User: A tryptophan stands out on the strands of this site, among tyrosines, aliphatic side chains and arginines. The target is a ketosteroid isomerase-like protein from Rhodospirillales, and the binder is a 65-residue minibinder.

Target sequence: MSRLRFSLGVAAWALAVPLLTGASQRPGNSAAVDPAAVNPAQEILDTDRAFAAKARETDVGAAFQAFAAEEVTLLNRPRAKVDRAALATLFPAGLELEWAPEDASVSADGTLGYSWGKARSRLRKPDGTVVERPPVRYVTVWRRATRDAPWRFILDGGTVDPEWEAAQSKAQ

Starting binder: MEKDFFDSWRESVQELLSLLEELQKNNGSFSKVALEILEDLIEFLDKLEDDFDDEDDFDDFDFFR

The two are predicted to dock like this:
Amino acid sequence: MSRLRFSLGVAAWALAVPLLTGASQRPGNSAAVDPAAVNPAQEILDTDRAFAAKARETDVGAAFQAFAAEEVTLLNRPRAKVDRAALATLFPAGLELEWAPEDASVSADGTLGYSWGKARSRLRKPDGTVVERPPVRYVTVWRRATRDAPWRFILDGGTVDPEWEAAQSKAQ
Amino acid sequence: MEKDFFDSWRESVQELLSLLEELQKNNGSFSKVALEILEDLIEFLDKLEDDFDDEDDFDDFDFFR
């Protein structure tokens, strides 16, 4: 009977945080002076934006199915593994989900990466009423077999934006 | 069963950690935000499991995003 705390792995990652400050020095030189460079992180950003655009142009389920790997992990659900086919019908009718990535990072070999950003959802009921939900901060992990293959996500999820959540609590 | 439910959810969060480790080992980087999301999910699951007897149910865990 293990009701114990889930505490170990995250602390180890906190010790690795200093690497992020180096990445923030985006050397514009590659973008400005390297006309032949293909930036895999920019490819992920563009893919996530296309994913968001498809959700707006069609529906959320079709968009998730179109950009998913054959099986994906959804962090915010009790049954986390979802086949690509099941994504098409996973979302309620009238769901409007909008997001934009803020940043992305990619492995040196260009085959594994992630994006993160903020998202909002609304549920439009048949009578025209719109129910809006709190903003979310999300992470999406992308993988491709080779640098020539399209990116497909393998993991997606997030939490209510902690800055928004803290502001709600303190306003009381 | 509630235990299988929480174990499955924790495995999914552990998968995120494993993927971030793989990224770092392959000379990638990750933002502090991705780690913060991981930490938030772990804390959420710990509180949810501890507070089960408070009739806190799962009405509000929706697909986030």
């Amino acid at each position: 009977m293990s009701r114990l705390r889930f505490s170990l792995g995250v602390a180890a990652w906190a010790l690795a945080v200093p690497l992020l400050t180096g990445a923030s020095q985006r050397p514009g030189n590659s973008a400005a002076v390297d006309p032949a460079a293909v930036n895999p992180a920019q490819e992920i950003l563009d893919t996530d934006r296309a994913f968001a655009a498809k959700a707006r142009e069609t529906d959320v389920g079709a968009a998730f199915q179109a950009f998913a790997a054959e099986e994906v992990t959804l962090l915010n659900r009790p049954r986390a593994k979802v086949d690509r086919a099941a994504l098409a019908t996973l979302f309620p009718a009238g769901l409007e989900l909008e997001w934009a990535p803020e940043d992305a990072s990619v492995s040196a070999d260009g085959t594994l990466g992630y994006s993160w950003g903020k998202a909002r959802s609304r549920l439009r009921k048949p009578d025209g009423t719109v129910v809006e939900r709190p903003p979310v901060r999300y992470v999406t992990v992308w993988r491709r077999a080779t640098r020539d293959a399209p990116w497909r996500f393998i993991l997606d999820g997030g939490t209510v934006d902690p800055e928004w959540e803290a502001a709600q609590s303190k306003a009381q | 069963m509630e235990k299988d439910f929480f174990d499955s959810w924790r495995e999914s969060v552990q998968e995120l950690l494993s993927l971030l480790e793989e990224l770092q080992k392959n000379n990638g980087s990750f933002s502090k935000v991705a780690l913060e999301i991981l930490e938030d999910l772990i804390e959420f699951l710990d509180k949810l499991e501890d507070d089960f007897d408070d009739e806190d149910d799962f009405d509000d865990f929706d697909f986030f995003r």

How should I read the trials?

Reply: All structures and binding effects here are computed predictions, not experimental measurements. Each trial makes replacements in the template, the best design so far, and is compared with it. Replaced residues always belong to the binder, and the residues they touch belong to the target.

User: The first trial is Phe5 to Gln, Val33 to Thr and Leu35 to Gln. Phe5 rests on Pro78, Val33 lies against Trp116 and Arg137, and Leu35 grazes Val17. What happens?

Reply: Predicted affinity is lower, so the template stays. Gln5 only brushes Pro78, Thr33 keeps Trp116 but leaves Arg137, and Gln35 skims Trp13 and Val17. Weaker packing at position 33 may contribute, though no replacement is tested alone.

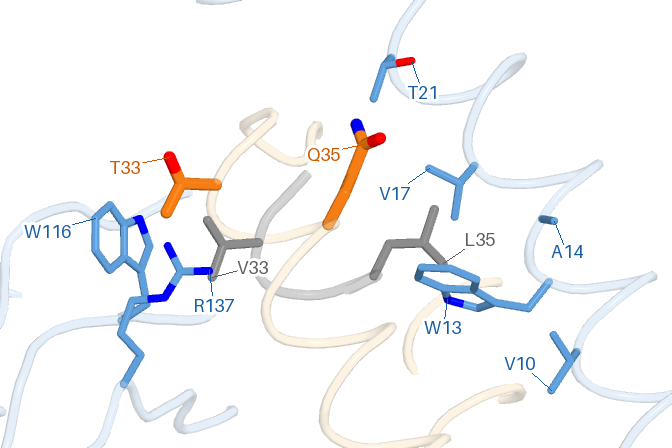
Leu35 to Gln and Val33 to Thr near target Trp13, Val17, Trp116 and Arg137, with old side chains gray, new ones orange and target residues blue. Only one of the repeated predictions is pictured each time, with dashes for its possible hydrogen bonds; the text follows the consensus of the predictions, so the two can differ.

User: What about Phe63 to Leu, Phe64 to Val and Arg65 to Lys, in the tail? Phe63 touches Arg77, and Phe64 covers Asn76 and Gly158 through Val160. Arg65 pairs with Asp48 and Asp156, hydrogen-bonds to Thr140, and contacts Trp99 and Tyr138.

Reply: The predicted effect is positive, and all three enter the template. The binder shifts, with Leu63 on Asn76 and Val64 on Phe91. Lys65 gives up Asp48, keeps the other partners and adds Leu97. A less bulky tail may settle more easily.

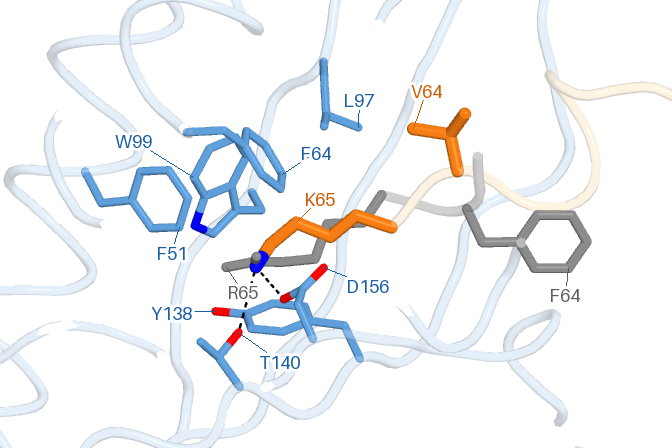
Arg65 to Lys and Phe64 to Val, with target Leu97, Trp99, Tyr138, Thr140 and Asp156.

User: Next come Phe30 to Val and Leu41 to Phe. Phe30, in a loop, leans on Tyr114, while Leu41, in the second helix, meets Leu75 and Thr159.

Reply: Predicted affinity is much higher, and this becomes the template. The pose moves and Val30 hardly reaches Tyr114, but Phe41 keeps both partners and adds Asn76, Gly157 and Gly158. Glycines leave backbone exposed for a flat ring to cover, so Phe41 is the likelier contributor, although the pair is not separated.

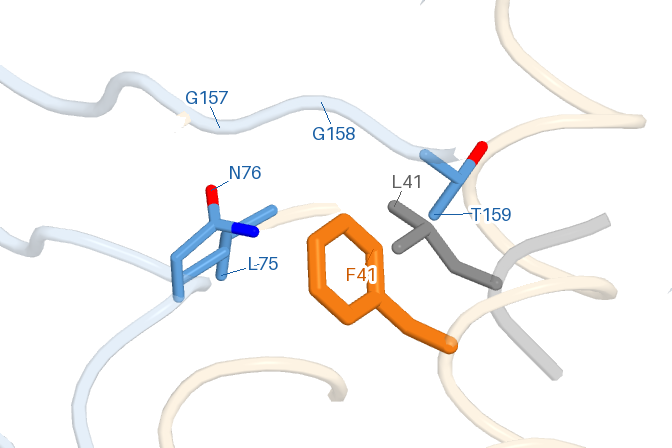
Leu41 to Phe, with target Leu75, Asn76, Gly157, Gly158 and Thr159.

User: And Leu16 to Phe, Leu19 to Lys and Leu35 to Met? In the first helix, Leu16 contacts Leu75, Val139 and Leu155, and Leu19 contacts Val141, Ile154 and Leu155. Leu35 has no stable partner.

Reply: The predicted effect is strongly negative. In a shifted pose, Phe16 sits on Thr73, Ile154 and Leu155, while Lys19 and Met35 make no lasting contact. This hydrophobic patch probably suits leucines better than a larger ring and a charged amine.

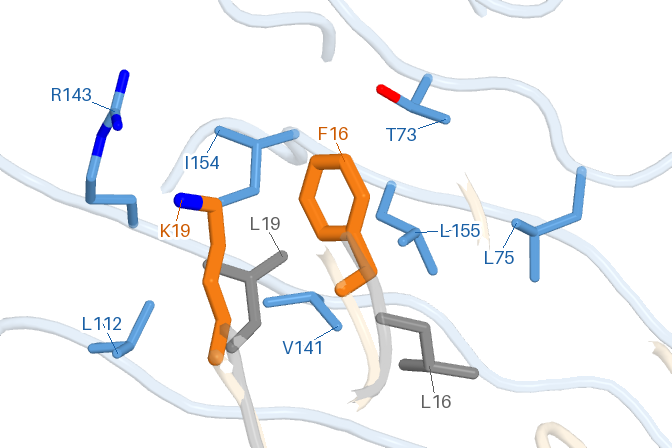
Leu16 to Phe and Leu19 to Lys, with target Thr73, Leu75, Val141, Ile154 and Leu155.

User: Take Ser12 to Met with Asp56 to Pro. Ser12 lightly touches Thr73, Leu75, Arg79, Ala80 and Leu155, and Asp56 has no steady partner.

Reply: Predicted affinity is about the same, so neither is kept. Met12 packs against Thr73, Leu75, Pro78 and Arg79, and Pro56 stays free. The binder's Trp9 loses its hold on Asn76 and Arg77, which may offset the added packing.

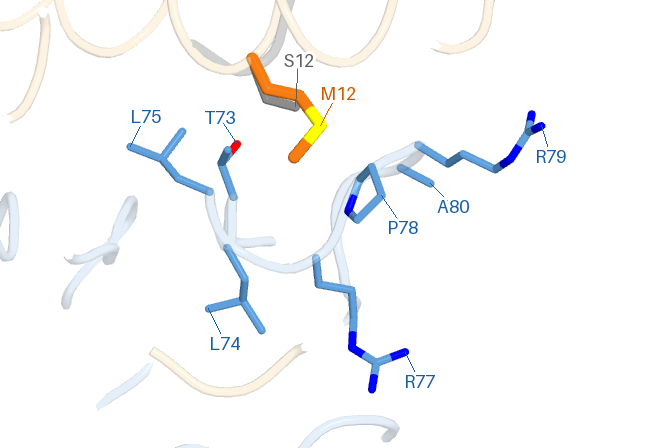
Ser12 to Met, with target Thr73, Leu75, Pro78 and Arg79.

User: How do Trp9 to Tyr, Val33 to Phe and Glu43 to Thr fare? Trp9 hydrogen-bonds to the backbone of Leu75 and Arg77 and lies along Asn76 through Pro78. Val33 touches Trp116 and Arg137, and Glu43 is unengaged.

Reply: They give lower predicted affinity. The binder repositions, Tyr9 retains only Leu75 and Pro78, and Thr43 finds no partner. Like threonine earlier, Phe33 keeps Trp116 but loses Arg137, hinting that valine fits between them better.

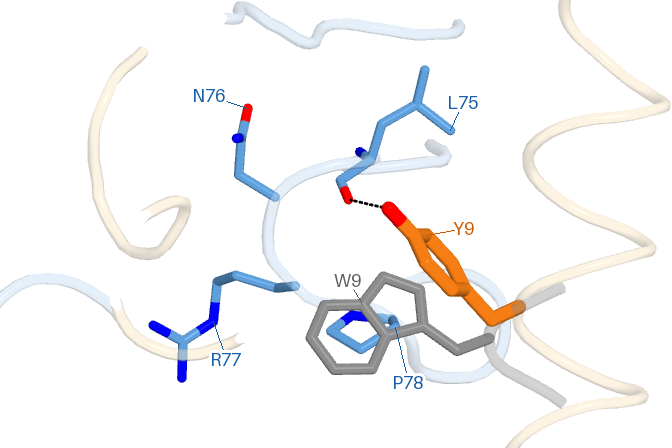
Trp9 to Tyr, with target Leu75, Asn76, Arg77 and Pro78.

User: Consider Ser12 to Tyr and Gln24 to Phe. Ser12 has its light contacts around Leu75, and Gln24 has nothing stable.

Reply: Here predicted affinity is far lower. Tyr12 contacts Thr73, Pro78, Ala80 and Lys81, bonding to the Lys81 backbone, while Phe24 meets target Leu20. The pose changes, and binder Asn26 and Ser29 lose backbone hydrogen bonds to Ala108 and Ser105. Either ring could be pushing the binder out of register.

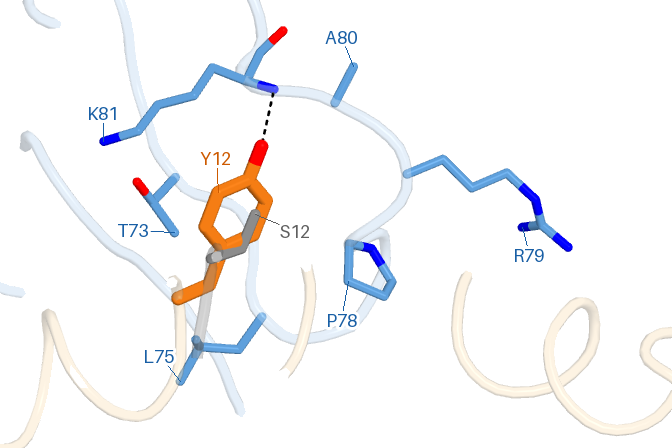
Ser12 to Tyr, with target Thr73, Pro78, Ala80 and Lys81.

User: What of Glu15 to Leu and Leu48 to Trp? Glu15 hydrogen-bonds to Thr73, forms a salt bridge with Lys81 and touches Leu155. Leu48 has no regular contact.

Reply: The predicted effect is neutral, leaving the template unchanged. Leu15 packs against Thr73 and Leu155, and Trp48 stays unengaged. Hydrophobic contact may make up for the lost polar bonds.

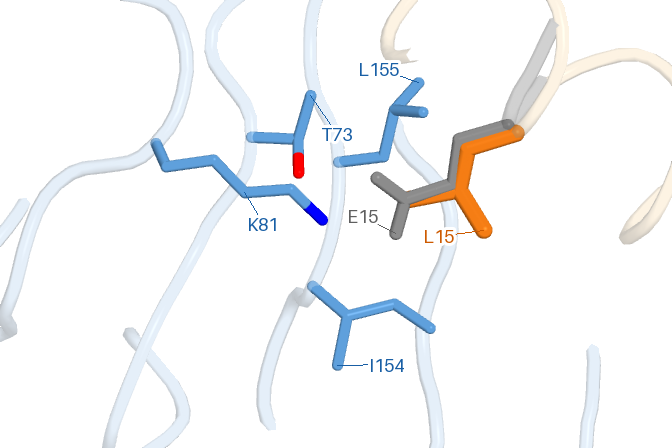
Glu15 to Leu, with target Thr73, Lys81, Ile154 and Leu155.

User: Now Ile37 to Trp and Asp40 to Leu. Ile37 lies over Arg137, Tyr138 and Val139. Asp40 pairs with Arg137 and hydrogen-bonds to Thr159.

Reply: The pair has a large negative predicted effect. Trp37 spreads to Leu75 and Gly157 through Thr159 and bonds to the Arg137 backbone, while Leu40 touches only Pro162. Binder Val33 and Glu36 also lose Arg137. The indole may crowd the surface Phe41 already covers, and leucine cannot replace the aspartate's polar bonds.

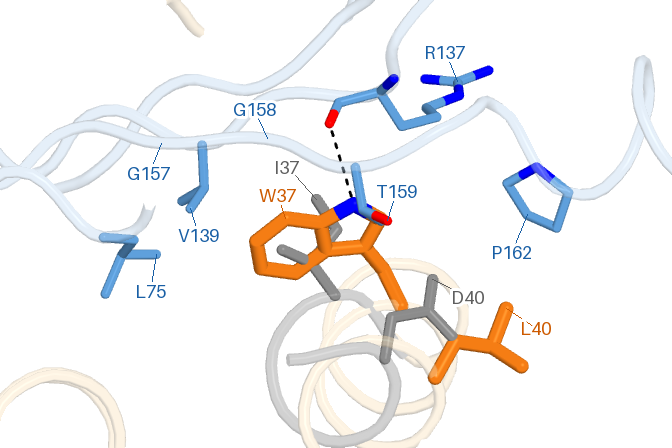
Ile37 to Trp and Asp40 to Leu, with target Leu75, Arg137, Val139, Thr159 and Pro162.

User: Suppose Ser12 to Leu comes with Val13 to Ile. Both old residues just graze Leu75, and Ser12 also skims Thr73, Arg79, Ala80 and Leu155.

Reply: Predicted affinity ends up much lower. The binder shifts, Leu12 contacts only Thr73, and Ile13 has no steady partner. Since methionine is tolerated at position 12, size alone is an unlikely explanation; branching there or extra bulk at 13 may matter.

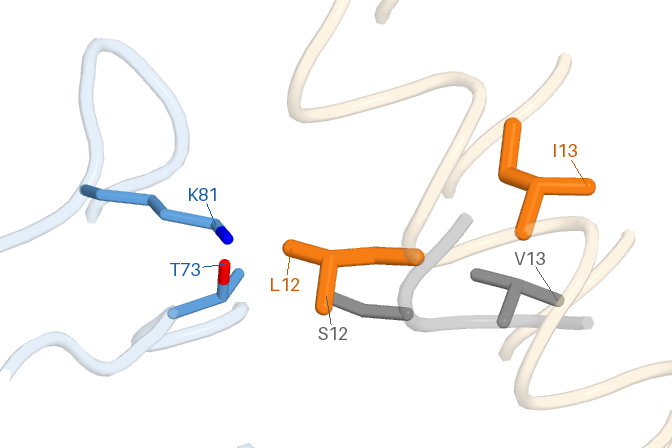
Ser12 to Leu and Val13 to Ile near target Thr73 and Lys81, with the old binder laid onto the new pose.

User: What follows from Phe5 to Gln with Ile42 to Gln? Phe5 rests on Pro78, and Ile42 has no stable contact.

Reply: Predicted affinity is higher, and both join the template. Gln5 brushes Pro78 and Gln42 stays free. As the pose adjusts, binder Ser31 gains a hydrogen bond to Trp116 and Asp40 loses its salt bridge. The glutamines' own contacts do not explain the gain. Gln5 also appears in the first trial's weaker design, so its companions or the template evidently matter.

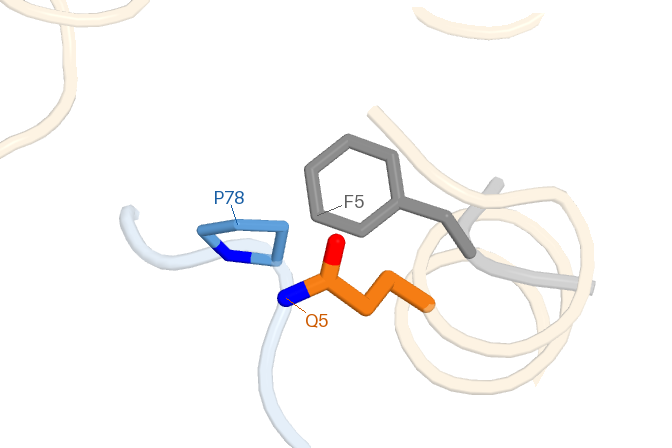
Phe5 to Gln, with target Pro78.

User: How about Asp60 to Val and Val64 to Phe? Neither old residue holds a steady contact in this template.

Reply: Predicted affinity hardly changes, and the template stands. The pose shifts, but neither new side chain engages the target, suggesting that these positions contribute little here.

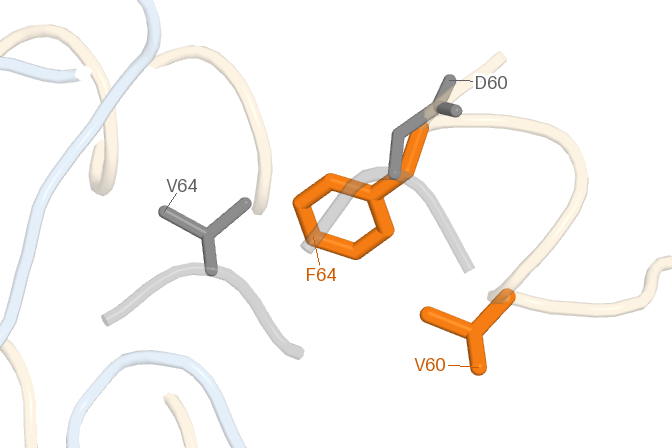
Val64 to Phe and Asp60 to Val, with the old binder laid onto the new pose and no target residue close enough to draw.

User: And Gly28 to Ala alongside Asp60 to Val? Gly28 skims Ser105, Val106 and Ser107, while Asp60 is free.

Reply: The predicted effect is negligible, so neither is adopted. Ala28 packs against Ser105 and Val106, and Val60 grazes Asn76. Binder Leu23 loses Val106 and Leu20 loses Tyr114, so the methyl may merely redistribute packing.

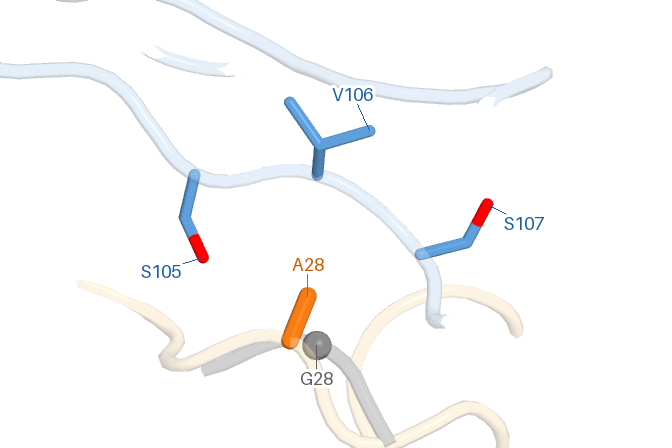
Gly28 to Ala, with target Ser105, Val106 and Ser107.

User: Then Trp9 to Phe and Asp59 to Ser. Trp9 bonds to the Leu75 and Arg77 backbone and packs against Arg77 and Pro78. Asp59 has no partner.

Reply: Predicted affinity stays about level, and the template remains. Phe9 cannot form those hydrogen bonds and only brushes Leu75 and Pro78; Ser59 is unengaged. The indole's bonds thus seem dispensable, which casts doubt on blaming Tyr9 for the earlier decline.

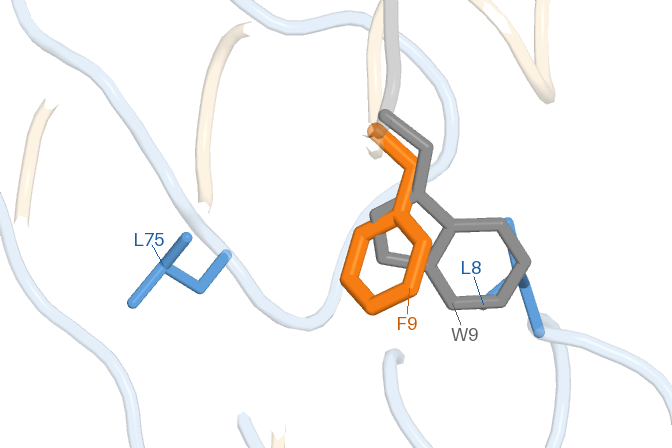
Trp9 to Phe near target Leu8 and Leu75, with the old binder laid onto the new pose.

User: What about Gly28 to Ala, Ser29 to Asn and Asp59 to Lys? Gly28 skims Ser105 through Ser107, and Asp59 is free. Ser29 bonds to Ser105 and Tyr114 through its backbone, and to Ser105 through its side chain.

Reply: With no real change in predicted affinity, none is kept. Ala28 again meets Ser105 and Val106, and Lys59 finds nothing. Asn29 loses the side-chain bond but preserves the backbone bonds, which are probably the more important ones.

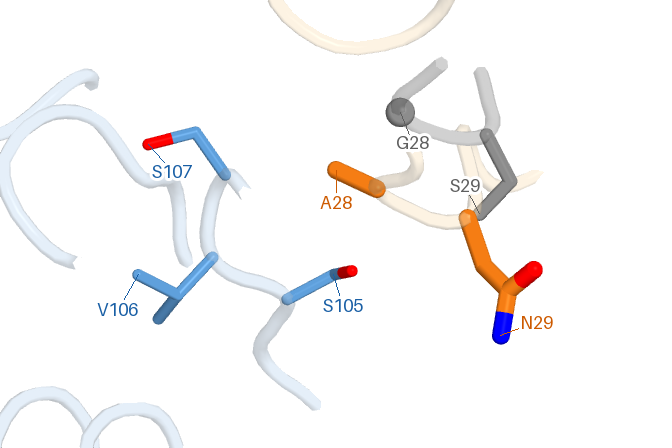
Ser29 to Asn and Gly28 to Ala, with target Ser105, Val106 and Ser107.

User: Take Glu2 to Thr, Ser8 to Ala and Gly28 to Ala. Glu2 has no partner, Ser8 grazes Arg79 and Ala80, and Gly28 lies lightly on Ser105 through Ser107.

Reply: The predicted effect is neutral, so the template holds. In a shifted pose, Thr2 stays free, Ala8 touches Arg79, and Ala28 repeats its packing, again with binder Leu20 and Leu23 losing contacts. These small additions appear to bring no net benefit.

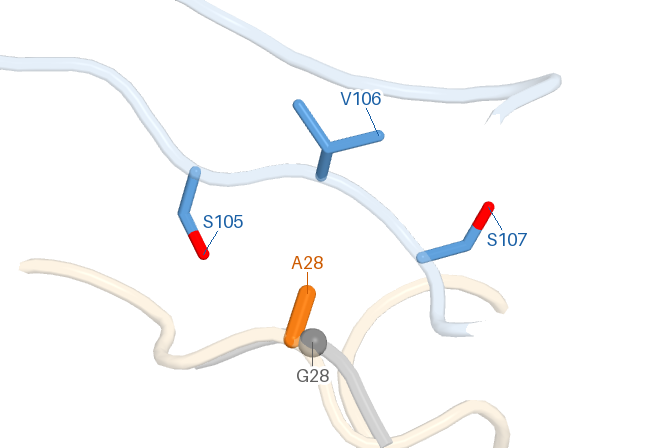
Gly28 to Ala, beside target Ser105, Val106 and Ser107.

User: And Glu21 to Ala with Glu22 to Arg? Glu21 is unengaged, while Glu22 touches Leu112 and forms a salt bridge with Arg143.

Reply: The predicted effect is negative, and the pair is dropped. The pose moves, Ala21 has no partner, and Arg22 keeps Leu112 but loses the salt bridge. Placing a positive charge near Arg143 is the likely cost.

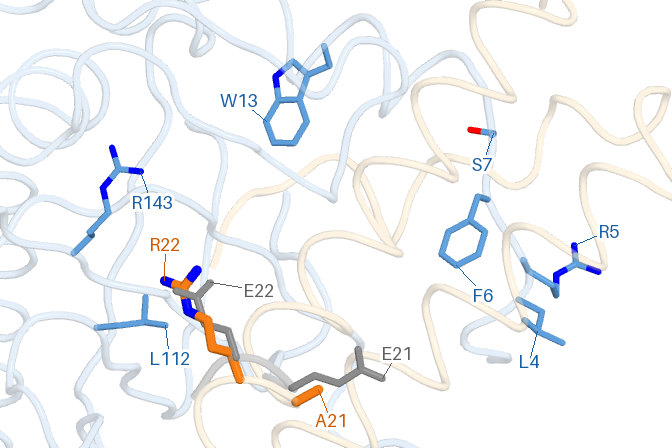
Glu22 to Arg and Glu21 to Ala, with target Leu112 and Arg143.

User: Which design is best overall, and what does this target want?

Reply: The best carries Phe5 to Gln, Phe30 to Val, Leu41 to Phe, Ile42 to Gln, Phe63 to Leu, Phe64 to Val and Arg65 to Lys. Its predicted affinity is far higher than the starting binder's, and its interface is modelled with confidence.

Final binder: MEKDQFDSWRESVQELLSLLEELQKNNGSVSKVALEILEDFQEFLDKLEDDFDDEDDFDDFDLVK

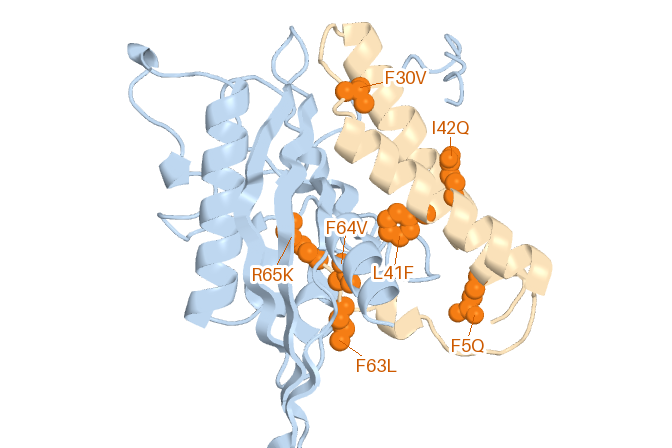
The whole final complex, with the target pale blue, the binder pale orange and side chains that differ from the start as orange spheres.

The predictions favor an aliphatic core, with binder Leu16, Leu19, Leu23 and Ile37 covering the target's strands around Tyr114, Val139, Val141 and Leu155. They also favor a flat aromatic ring at position 41 over target Gly157 and Gly158, and valine at 33 between target Trp116 and Arg137.

Around that core, they favor acidic side chains at binder positions 22, 36 and 40, facing target Arg143, Arg137 and Thr159. The backbone bonds from binder positions 26, 29 and 31 to target Ala108, Ser105 and Tyr114 also look worth preserving. Positions 9, 15, 28, 59 and 60 tolerate the alternatives in the neutral trials.

With the caution that replacements come in groups, the predictions argue against positive charge at 19 or 22, large rings at 16, 33 or 37, and tyrosine or leucine at 12.